Biochemist: A tyrosine on one of the target's strands sits among the heavy-chain loops of our antibody Fv. The target is a bacterial DUF4926 domain-containing protein: MSPQEHDGVRLLRPLPQYDLAVGAQGTVVMVYHKPGLPPAYEVEFADDDGLTQALVTLKDEDVEVTWRADT

The starting design is: VH: EVQLVQSGAEVKKPGASVKVSCKASGYIPDFLIIHWVRQAPGQGLEWIGYILLLVEFTTYRRKFQGRVTMTADTSTSTVYMELSSLRSEDTAVYYCARPLDGKLAFAYWGQGTLVTVSS VL: DVQVTQSPSSLSASVGDRVTITCRSSQSVPRFAPKDQLSWYLHKPGKAPQLLIYEAYTRASGVPDRFSGSGSGTDFTLTISSLQPEDFATYYCQQNDFSGSTFGQGTKVEIK

A model of the two together, with the target as the first chain:
């Protein structure tokens, strides 16, 4: 399932520069797509206090969709 | 150490184009984003647009659409901003800028490139 | 398009003065969990701009604690609690989003 804006995702590799472990929950806030290139995703990760921990640009292989709102 | 180094000053005639480079060094994230901002004499800072290097995704302020093109050479971590159909009001110092990692605010700035459009 | 207006456009002050600069956006400033995407910069002639405050309230690394940010929604304030000689500069607020960025027109702080 390819990520879309507003999807909930989980991180599939560690990002120690942001103190994010595998399984960290995030929300897709932007999809970057240019024809002929793989997409990239801007993901917002929040800490346990609900504060934004990082905004990170990630590849499709770095995340897994965990939640999507029904239409 | 993050650094942004821009190309040197340019003098152009009205109707010409200019291409300014910005080379990033130090820590380079997988998806480097470079913004461009200018300041004309006696004026404030004006955002032009950004490029996301690896996928060459671009967003431009509407005022500049059709006149600005941003491109990248990901092998050298260098971006280029080309502004065409130059007018005297395009005389400005042009800056490239990079966000603080994980944030939107522009923490790292190039030294600026003066572009003079004269005649 | 978002419009961002600073007030005042300029001011004269003495070392030790408390300085307040306001920033008004035509639309609510974007928020990401729950950080207001409003930044403040200092700019001196011949130098690149310097980030002072990001996410409305957070001082950038190395920025003295005399600088503080406040506000919400469309109205934000930069305060310099005790102006120092190195603080005479032009100050800009900035609203950020992934669709673009808008700077205020600037506030020049001049020595009295």
């Amino acid at each position: 399932m390819s990520p879309q804006e507003h999807d909930g995702v989980r991180l599939l590799r560690p990002l120690p520069q942001y103190d994010l472990a595998v399984g960290a929950q995030g929300t897709v806030v932007m999809v970057y797509h240019k024809p002929g290139l793989p997409p990239a995703y801007e993901v917002e990760f929040a800490d346990d206090d609900g504060l934004t921990q990082a905004l990170v640009t990630l590849k499709d292989e770095d995340v897994e969709v965990t939640w999507r709102a029904d239409t | 150490e993050v650094q942004l180094v821009q190309s040197g000053a340019e003098v152009k005639k009205p109707g010409a184009s200019v291409k300014v480079s910005c080379k990033a060094s130090g820590y380079i994230p997988d998806f480097l984003i470079i913004h461009w901002v200018r300041q004309a004499p006696g004026q404030g800072l004006e955002w032009i647009g950004y490029i996301l290097l690896l996928v060459e995704f671009t967003t431009y302020r509407r005022k500049f659409q059709g006149r600005v093109t941003m491109t990248a050479d990901t092998s050298t971590s260098t971006v280029y901003m080309e502004l065409s159909s130059l007018r005297s009001e395009d005389t400005a110092v042009y800056y490239c800028a990079r966000p603080l990692d994980g944030k939107l605010a522009f923490a790292y700035w190039g030294q600026g490139t003066l572009v003079t459009v004269s005649s | 398009d978002v419009q961002v207006t600073q007030s005042p456009s300029s001011l004269s002050a003495s070392v030790g003065d408390r300085v307040t600069i306001t920033c008004r956006s035509s639309q609510s400033v974007p928020r990401f969990a729950p950080k207001d995407q409003l930044s403040w910069y200092l700019h001196k002639p011949g130098k690149a701009p310097q980030l002072l405050i990001y996410e409305a309230y957070t001082r950038a690394s190395g920025v003295p604690d005399r600088f503080s940010g406040s506000g919400s929604g469309t109205d934000f304030t930069l305060t310099i609690s005790s102006l120092q000689p190195e603080d005479f500069a032009t100050y800009y607020c900035q609203q950020n989003d992934f669709s673009g960025s808008t700077f205020g027109q600037g506030t020049k702080v001049e020595i009295k």

How should I read the comparisons?

Structural biologist: The structures are models and the binding effects are predicted from them, so neither is measured. Numbering is sequential along each chain. H: and L: mark the antibody's heavy and light chains, and target residues, like that tyrosine, Tyr32, have no prefix. Each candidate is built on and compared with the current lead, initially the starting design.

Biochemist: Does combining H:Phe57 to Leu, L:Phe32 to His and L:Ala33 to Met reduce binding?

Structural biologist: Yes, it reduces predicted binding. In the current lead, H:Phe57 rests against Met30 and Tyr32, both light-chain residues hydrogen-bond through their backbones to Thr52, and L:Ala33 also bonds to Glu44. The candidate has no reliable modelled placement, and no single substitution can be blamed.

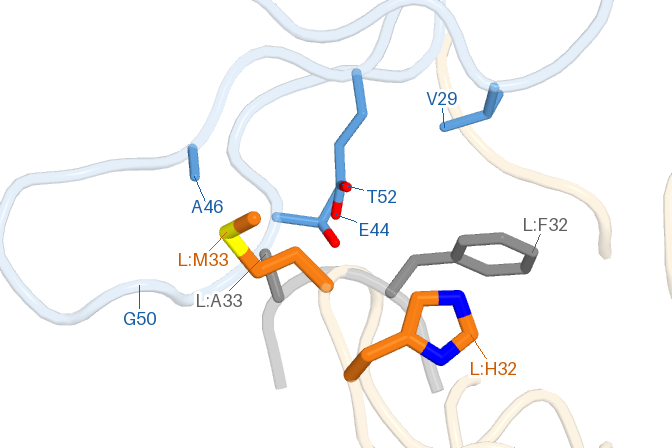
L:Ala33 to Met and L:Phe32 to His near Glu44 and Thr52, with old side chains gray, new ones orange and target residues blue. Here and below, any dashes link polar atoms that lie close in one sampled model; the text goes by what most predictions agree on, which may be fewer bonds.

Biochemist: What does H:Phe31 to Thr with H:Phe57 to Leu do to binding?

Structural biologist: The pair is predicted to weaken it. H:Phe31, in CDR-H1, lies against Ala40, Thr57, Leu58 and Lys59. A small, polar threonine probably cannot cover that patch, though the new contacts are uncertain and the leucine may contribute.

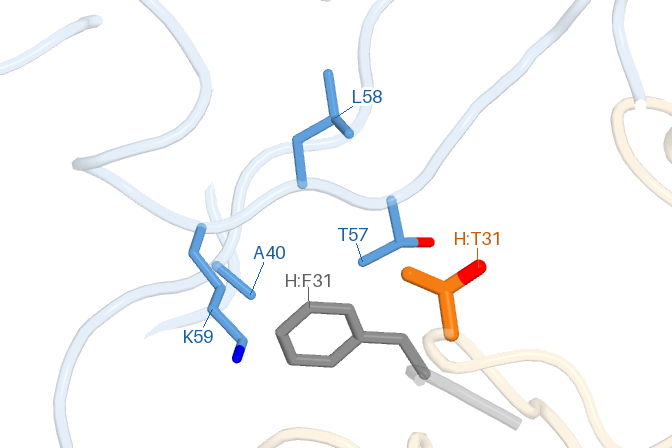
H:Phe31 to Thr, overlaid on the current lead's pose, beside Ala40, Thr57, Leu58 and Lys59.

Biochemist: Would you expect H:Leu52 to Tyr to destabilise the complex?

Structural biologist: Yes, it is likely to be strongly destabilised. This CDR-H2 leucine fits against Tyr32 and Thr57. The model cannot place the candidate with confidence, but I infer that a longer, rigid ring lacks room there.

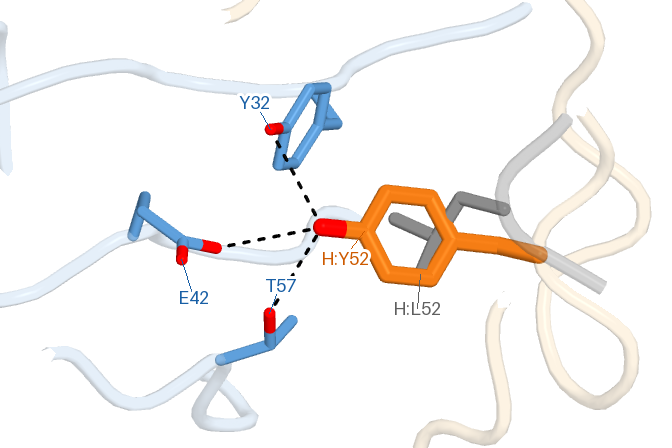
H:Leu52 to Tyr beside Tyr32, Glu42 and Thr57.

Biochemist: Should H:Phe57 to Val be considered a gain-of-binding variant?

Structural biologist: No, predicted binding is about the same, so the current lead stays. Valine keeps the Tyr32 contact and trades Met30 for His33, while L:Phe32 picks up Glu44. An aromatic ring seems dispensable at H:57.

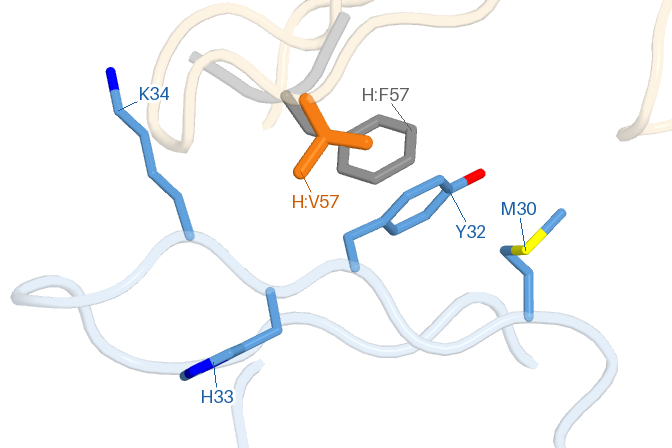
H:Phe57 to Val with Met30, Tyr32 and His33.

Biochemist: Is H:Leu104 to Tyr something I'd regret ordering?

Structural biologist: Probably; computed binding gets worse. This CDR-H3 leucine only grazes the target's Leu55, and the tyrosine's position is unresolved, so the contacts don't explain the loss.

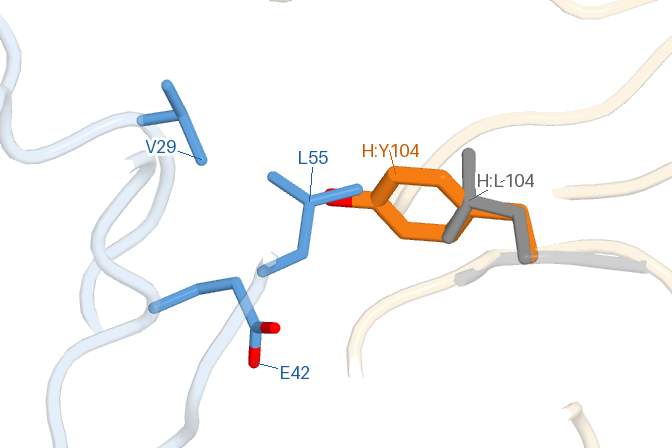
H:Leu104 to Tyr, superimposed on the current lead's pose, near Val29, Glu42 and Leu55.

Biochemist: Does H:Phe57 to Leu with L:Lys35 to Ser reduce binding?

Structural biologist: Yes, the predicted drop is large. H:Phe57 touches Met30 and Tyr32, whereas L:Lys35 has no consistent target partner. No dependable binding arrangement emerges, and since neither substitution appears alone, the cause stays open.

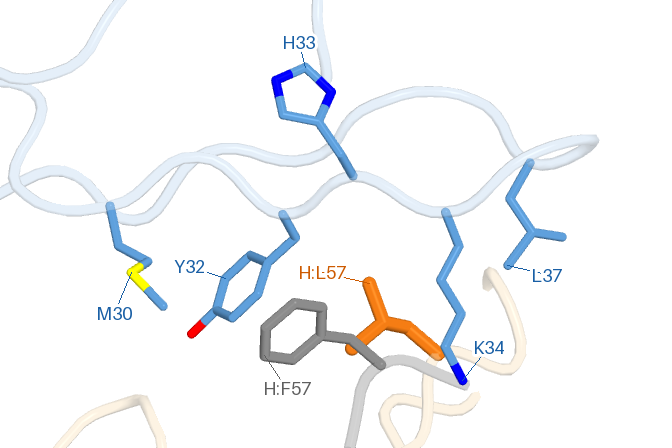
H:Phe57 to Leu near Met30, Tyr32 and His33.

Biochemist: What does L:Phe98 to Asp do to binding?

Structural biologist: It greatly weakens modelled binding. This CDR-L3 ring covers Val29, Met30, Glu42 and Leu55. The new geometry is uncertain, but a carboxylate would plausibly pay for shedding water among nonpolar groups and be repelled by Glu42.

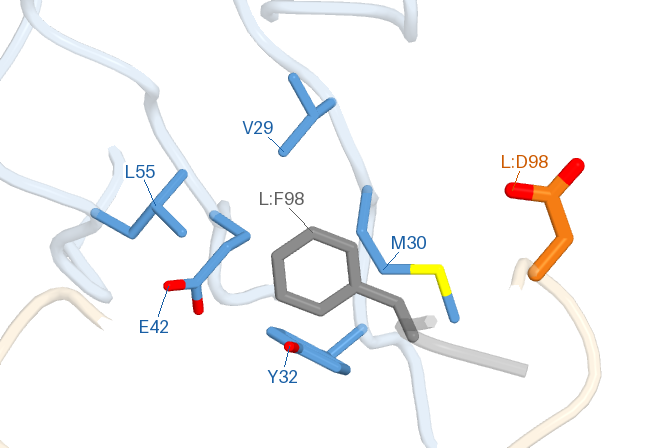
L:Phe98 to Asp, laid onto the current lead's pose, among Val29, Met30, Glu42 and Leu55.

Biochemist: Would you expect H:Phe31 to Met, H:Ile33 to Asp and H:Gly102 to Leu together to destabilise the complex?

Structural biologist: Yes, severe destabilisation is predicted. H:Phe31 covers the patch around Thr57, H:Ile33 brushes Tyr32 and Thr57, and H:Gly102 shares a backbone-to-backbone hydrogen bond with Leu55. Losing the ring, burying a charge or crowding that bond could each hurt; the model is too uncertain to separate them.

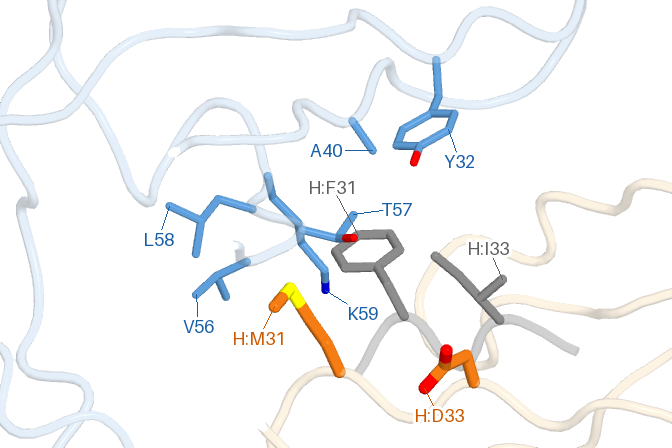
H:Phe31 to Met and H:Ile33 to Asp near Tyr32, Ala40, Thr57 and Lys59.

Biochemist: Does H:Phe57 to Pro count as a gain-of-binding variant?

Structural biologist: No, it loses a great deal of predicted binding, with no clear pose to show what replaces the Met30 and Tyr32 contacts. Because valine is tolerated, I suspect that proline's constrained backbone distorts CDR-H2.

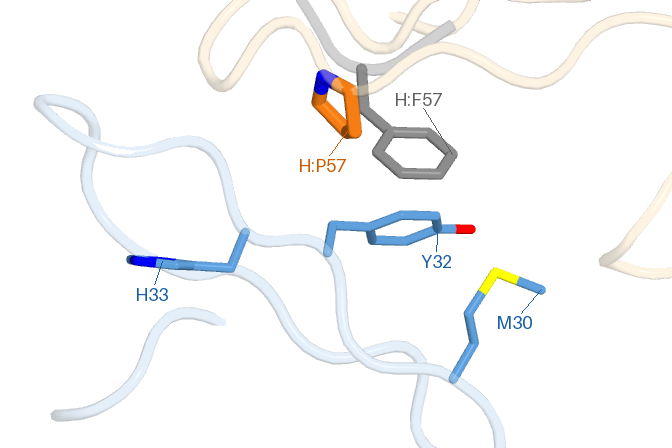
H:Phe57 to Pro beside Met30, Tyr32 and His33.

Biochemist: Would I regret ordering H:Val55 to Asp with L:Ala33 to Lys?

Structural biologist: Probably; binding is expected to be far worse. H:Val55 skims a largely nonpolar surface including Tyr32, Leu37 and Ala40, and L:Ala33 bonds through its backbone to Glu44 and Thr52. Charges may suit these spots poorly, but neither is isolated or reliably placed.

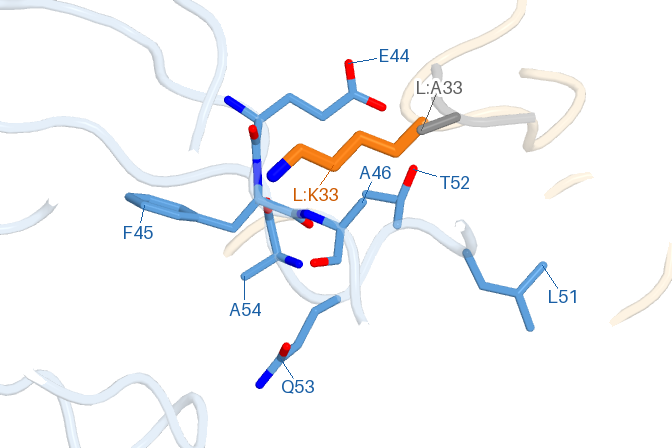
L:Ala33 to Lys, overlaid on the current lead's pose, near Glu44, Thr52 and Gln53.

Biochemist: Does L:Ser99 to Arg reduce binding?

Structural biologist: No, it increases predicted binding, and this becomes the current lead. Serine has no lasting target contact, whereas arginine forms a salt bridge with Glu5 and lies against Met30. Its length and charged tip probably let it serve both partners. Elsewhere, H:Val55 gains packing with Ala40 and L:Phe32 with Val29, while L:Ala33 loses its bond to the Thr52 backbone.

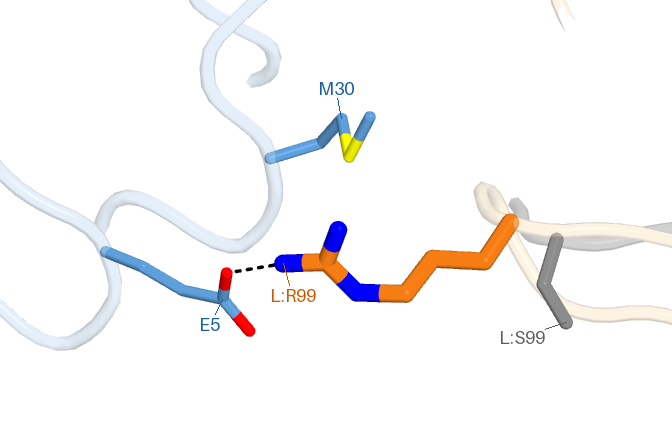
L:Ser99 to Arg with Glu5 and Met30.

Biochemist: What do H:Val55 to Leu, L:Phe32 to Tyr and L:Pro34 to Arg do to binding?

Structural biologist: Together they strengthen it in the predictions, and all are carried forward. H:Leu55 meets Tyr32 and Leu37, where valine meets Ala40. L:Tyr32 keeps Val29 and adds the target's Leu55. L:Pro34 hardly reaches Glu44, but arginine leans on Ala46 and hydrogen-bonds to the Asp47 backbone. Broader packing and a positive charge beside an acidic loop may both help, though the credit cannot be divided.

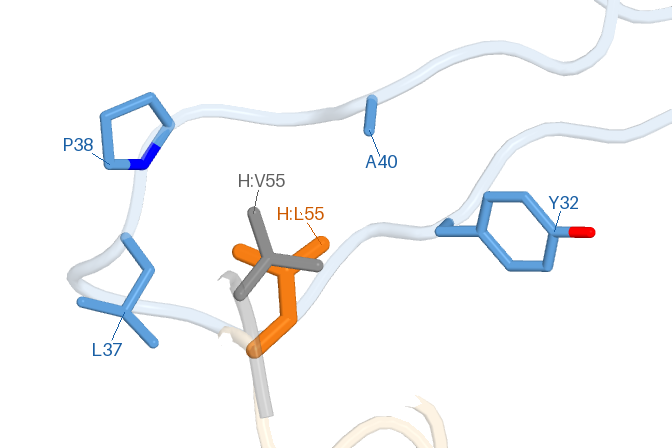
H:Val55 to Leu among Tyr32, Leu37, Pro38 and Ala40.

Biochemist: Would you expect H:Phe31 to Tyr, H:Leu55 to Tyr and L:Ala33 to Tyr to destabilise the complex?

Structural biologist: Yes, the modelled complex is much less favorable, so the current lead stays. H:Tyr55 adds contacts with His33, Pro38 and Ala40, and L:Tyr33 reaches Tyr18 and Leu55 but gives up the Glu44 bond. H:Tyr31 keeps Thr57 while losing Ala40 and Lys59. L:Tyr32 also loses Val29 and Leu55, and L:Arg34 its Asp47 bond. The added bulk may make local contacts at the cost of displacing others.

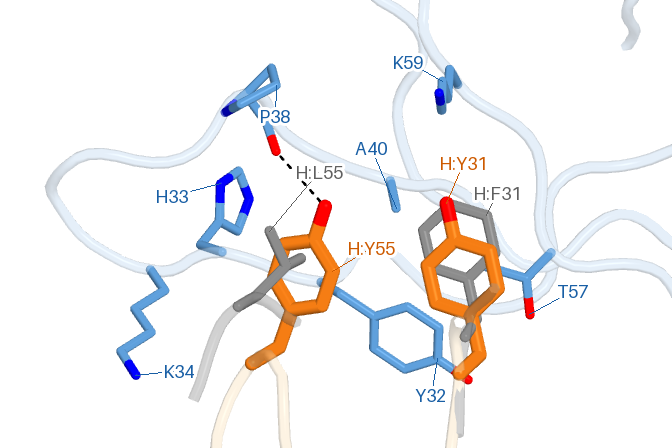
H:Leu55 to Tyr and H:Phe31 to Tyr near Tyr32, Pro38, Ala40 and Thr57.

Biochemist: Should L:Phe98 to Val be considered a gain-of-binding variant?

Structural biologist: Yes, it gains predicted binding and becomes the current lead. Valine retains only Met30 from the ring's partners. However, H:Asp101 gains packing and a hydrogen bond with Tyr18, and H:Gly102 regains its backbone bond with Leu55, although H:Glu56 loses its salt bridge to Lys34. A smaller side chain may let CDR-H3 settle, provided it stays nonpolar, unlike aspartate.

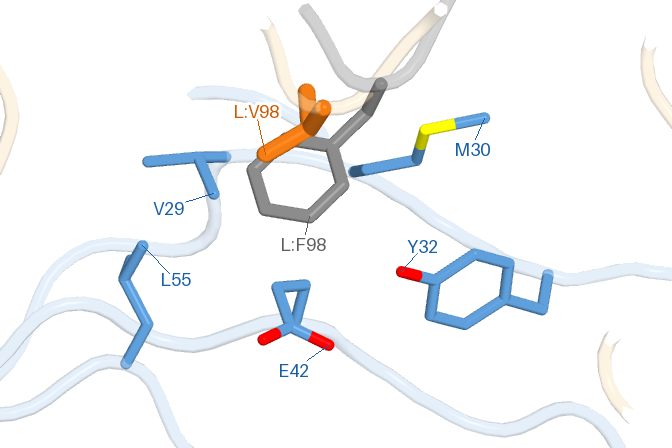
L:Phe98 to Val beside Val29, Met30, Glu42 and Leu55.

Biochemist: Is H:Leu54 to Gln with L:Ala33 to Leu an order I'd regret?

Structural biologist: No, computed binding improves, and both are kept. L:Leu33 preserves alanine's backbone bond to Glu44 and extends its packing from Gln53 to Ala54 and Leu55. H:Leu54 only skirts Leu37, and glutamine finds no steady partner. H:Asp30 also recovers a salt bridge with Arg13. The extra packing is a plausible cause, but neither substitution is isolated.

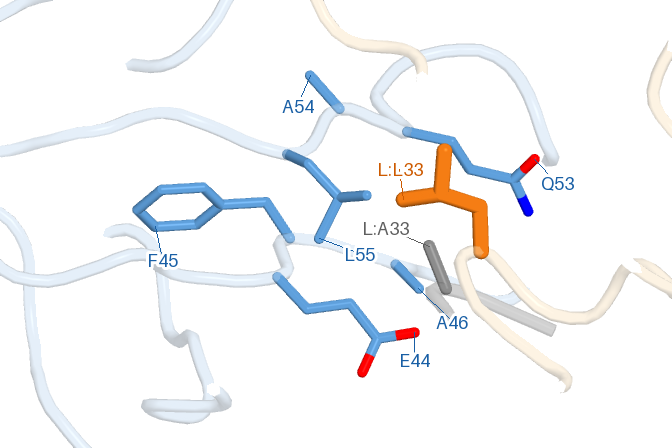
L:Ala33 to Leu with Glu44, Gln53, Ala54 and Leu55.

Biochemist: Which design is best overall?

Structural biologist: That last candidate, predicted to bind far better than the start. It carries H:Leu54 to Gln, H:Val55 to Leu, L:Phe32 to Tyr, L:Ala33 to Leu, L:Pro34 to Arg, L:Phe98 to Val and L:Ser99 to Arg. Its sequence is: VH: EVQLVQSGAEVKKPGASVKVSCKASGYIPDFLIIHWVRQAPGQGLEWIGYILLQLEFTTYRRKFQGRVTMTADTSTSTVYMELSSLRSEDTAVYYCARPLDGKLAFAYWGQGTLVTVSS VL: DVQVTQSPSSLSASVGDRVTITCRSSQSVPRYLRKDQLSWYLHKPGKAPQLLIYEAYTRASGVPDRFSGSGSGTDFTLTISSLQPEDFATYYCQQNDVRGSTFGQGTKVEIK

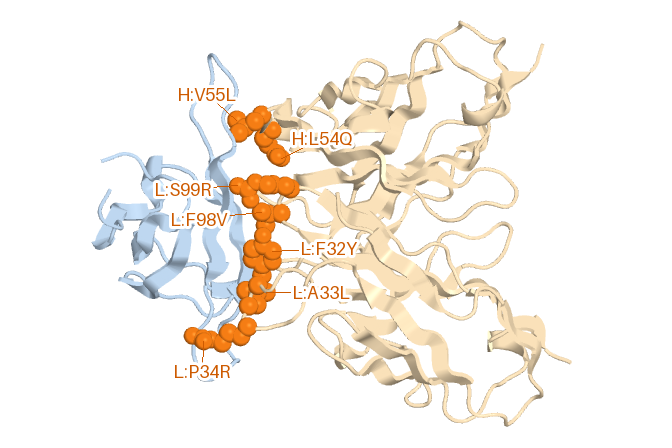
The whole final complex, with the target pale blue, the binder pale orange and side chains that differ from the start as orange spheres.

Biochemist: So what does this target want from a binder?

Structural biologist: The predictions favor nonpolar cover for its strands: H:Tyr50, H:Leu52, H:Leu55 and H:Phe57 around Tyr32, H:Phe31 over Ala40 and Thr57, and H:Leu104, L:Tyr32 and L:Leu33 around Leu55. A compact valine suits L:98 and is tolerated at H:57.

They also favor complementary charges at the target's loops, with L:Arg99 meeting Glu5, L:Arg34 meeting Asp48 and H:Asp30 meeting Arg13. Hydrogen bonds join H:Asp101 to Tyr18, the H:Gly102 backbone to Leu55 and the L:Leu33 backbone to Glu44.

They disfavor tyrosine at H:52 or H:104, proline at H:57 and aspartate at L:98. Every candidate replacing H:Phe31 also fares worse, though always alongside other substitutions, so keeping that phenylalanine is the cautious choice.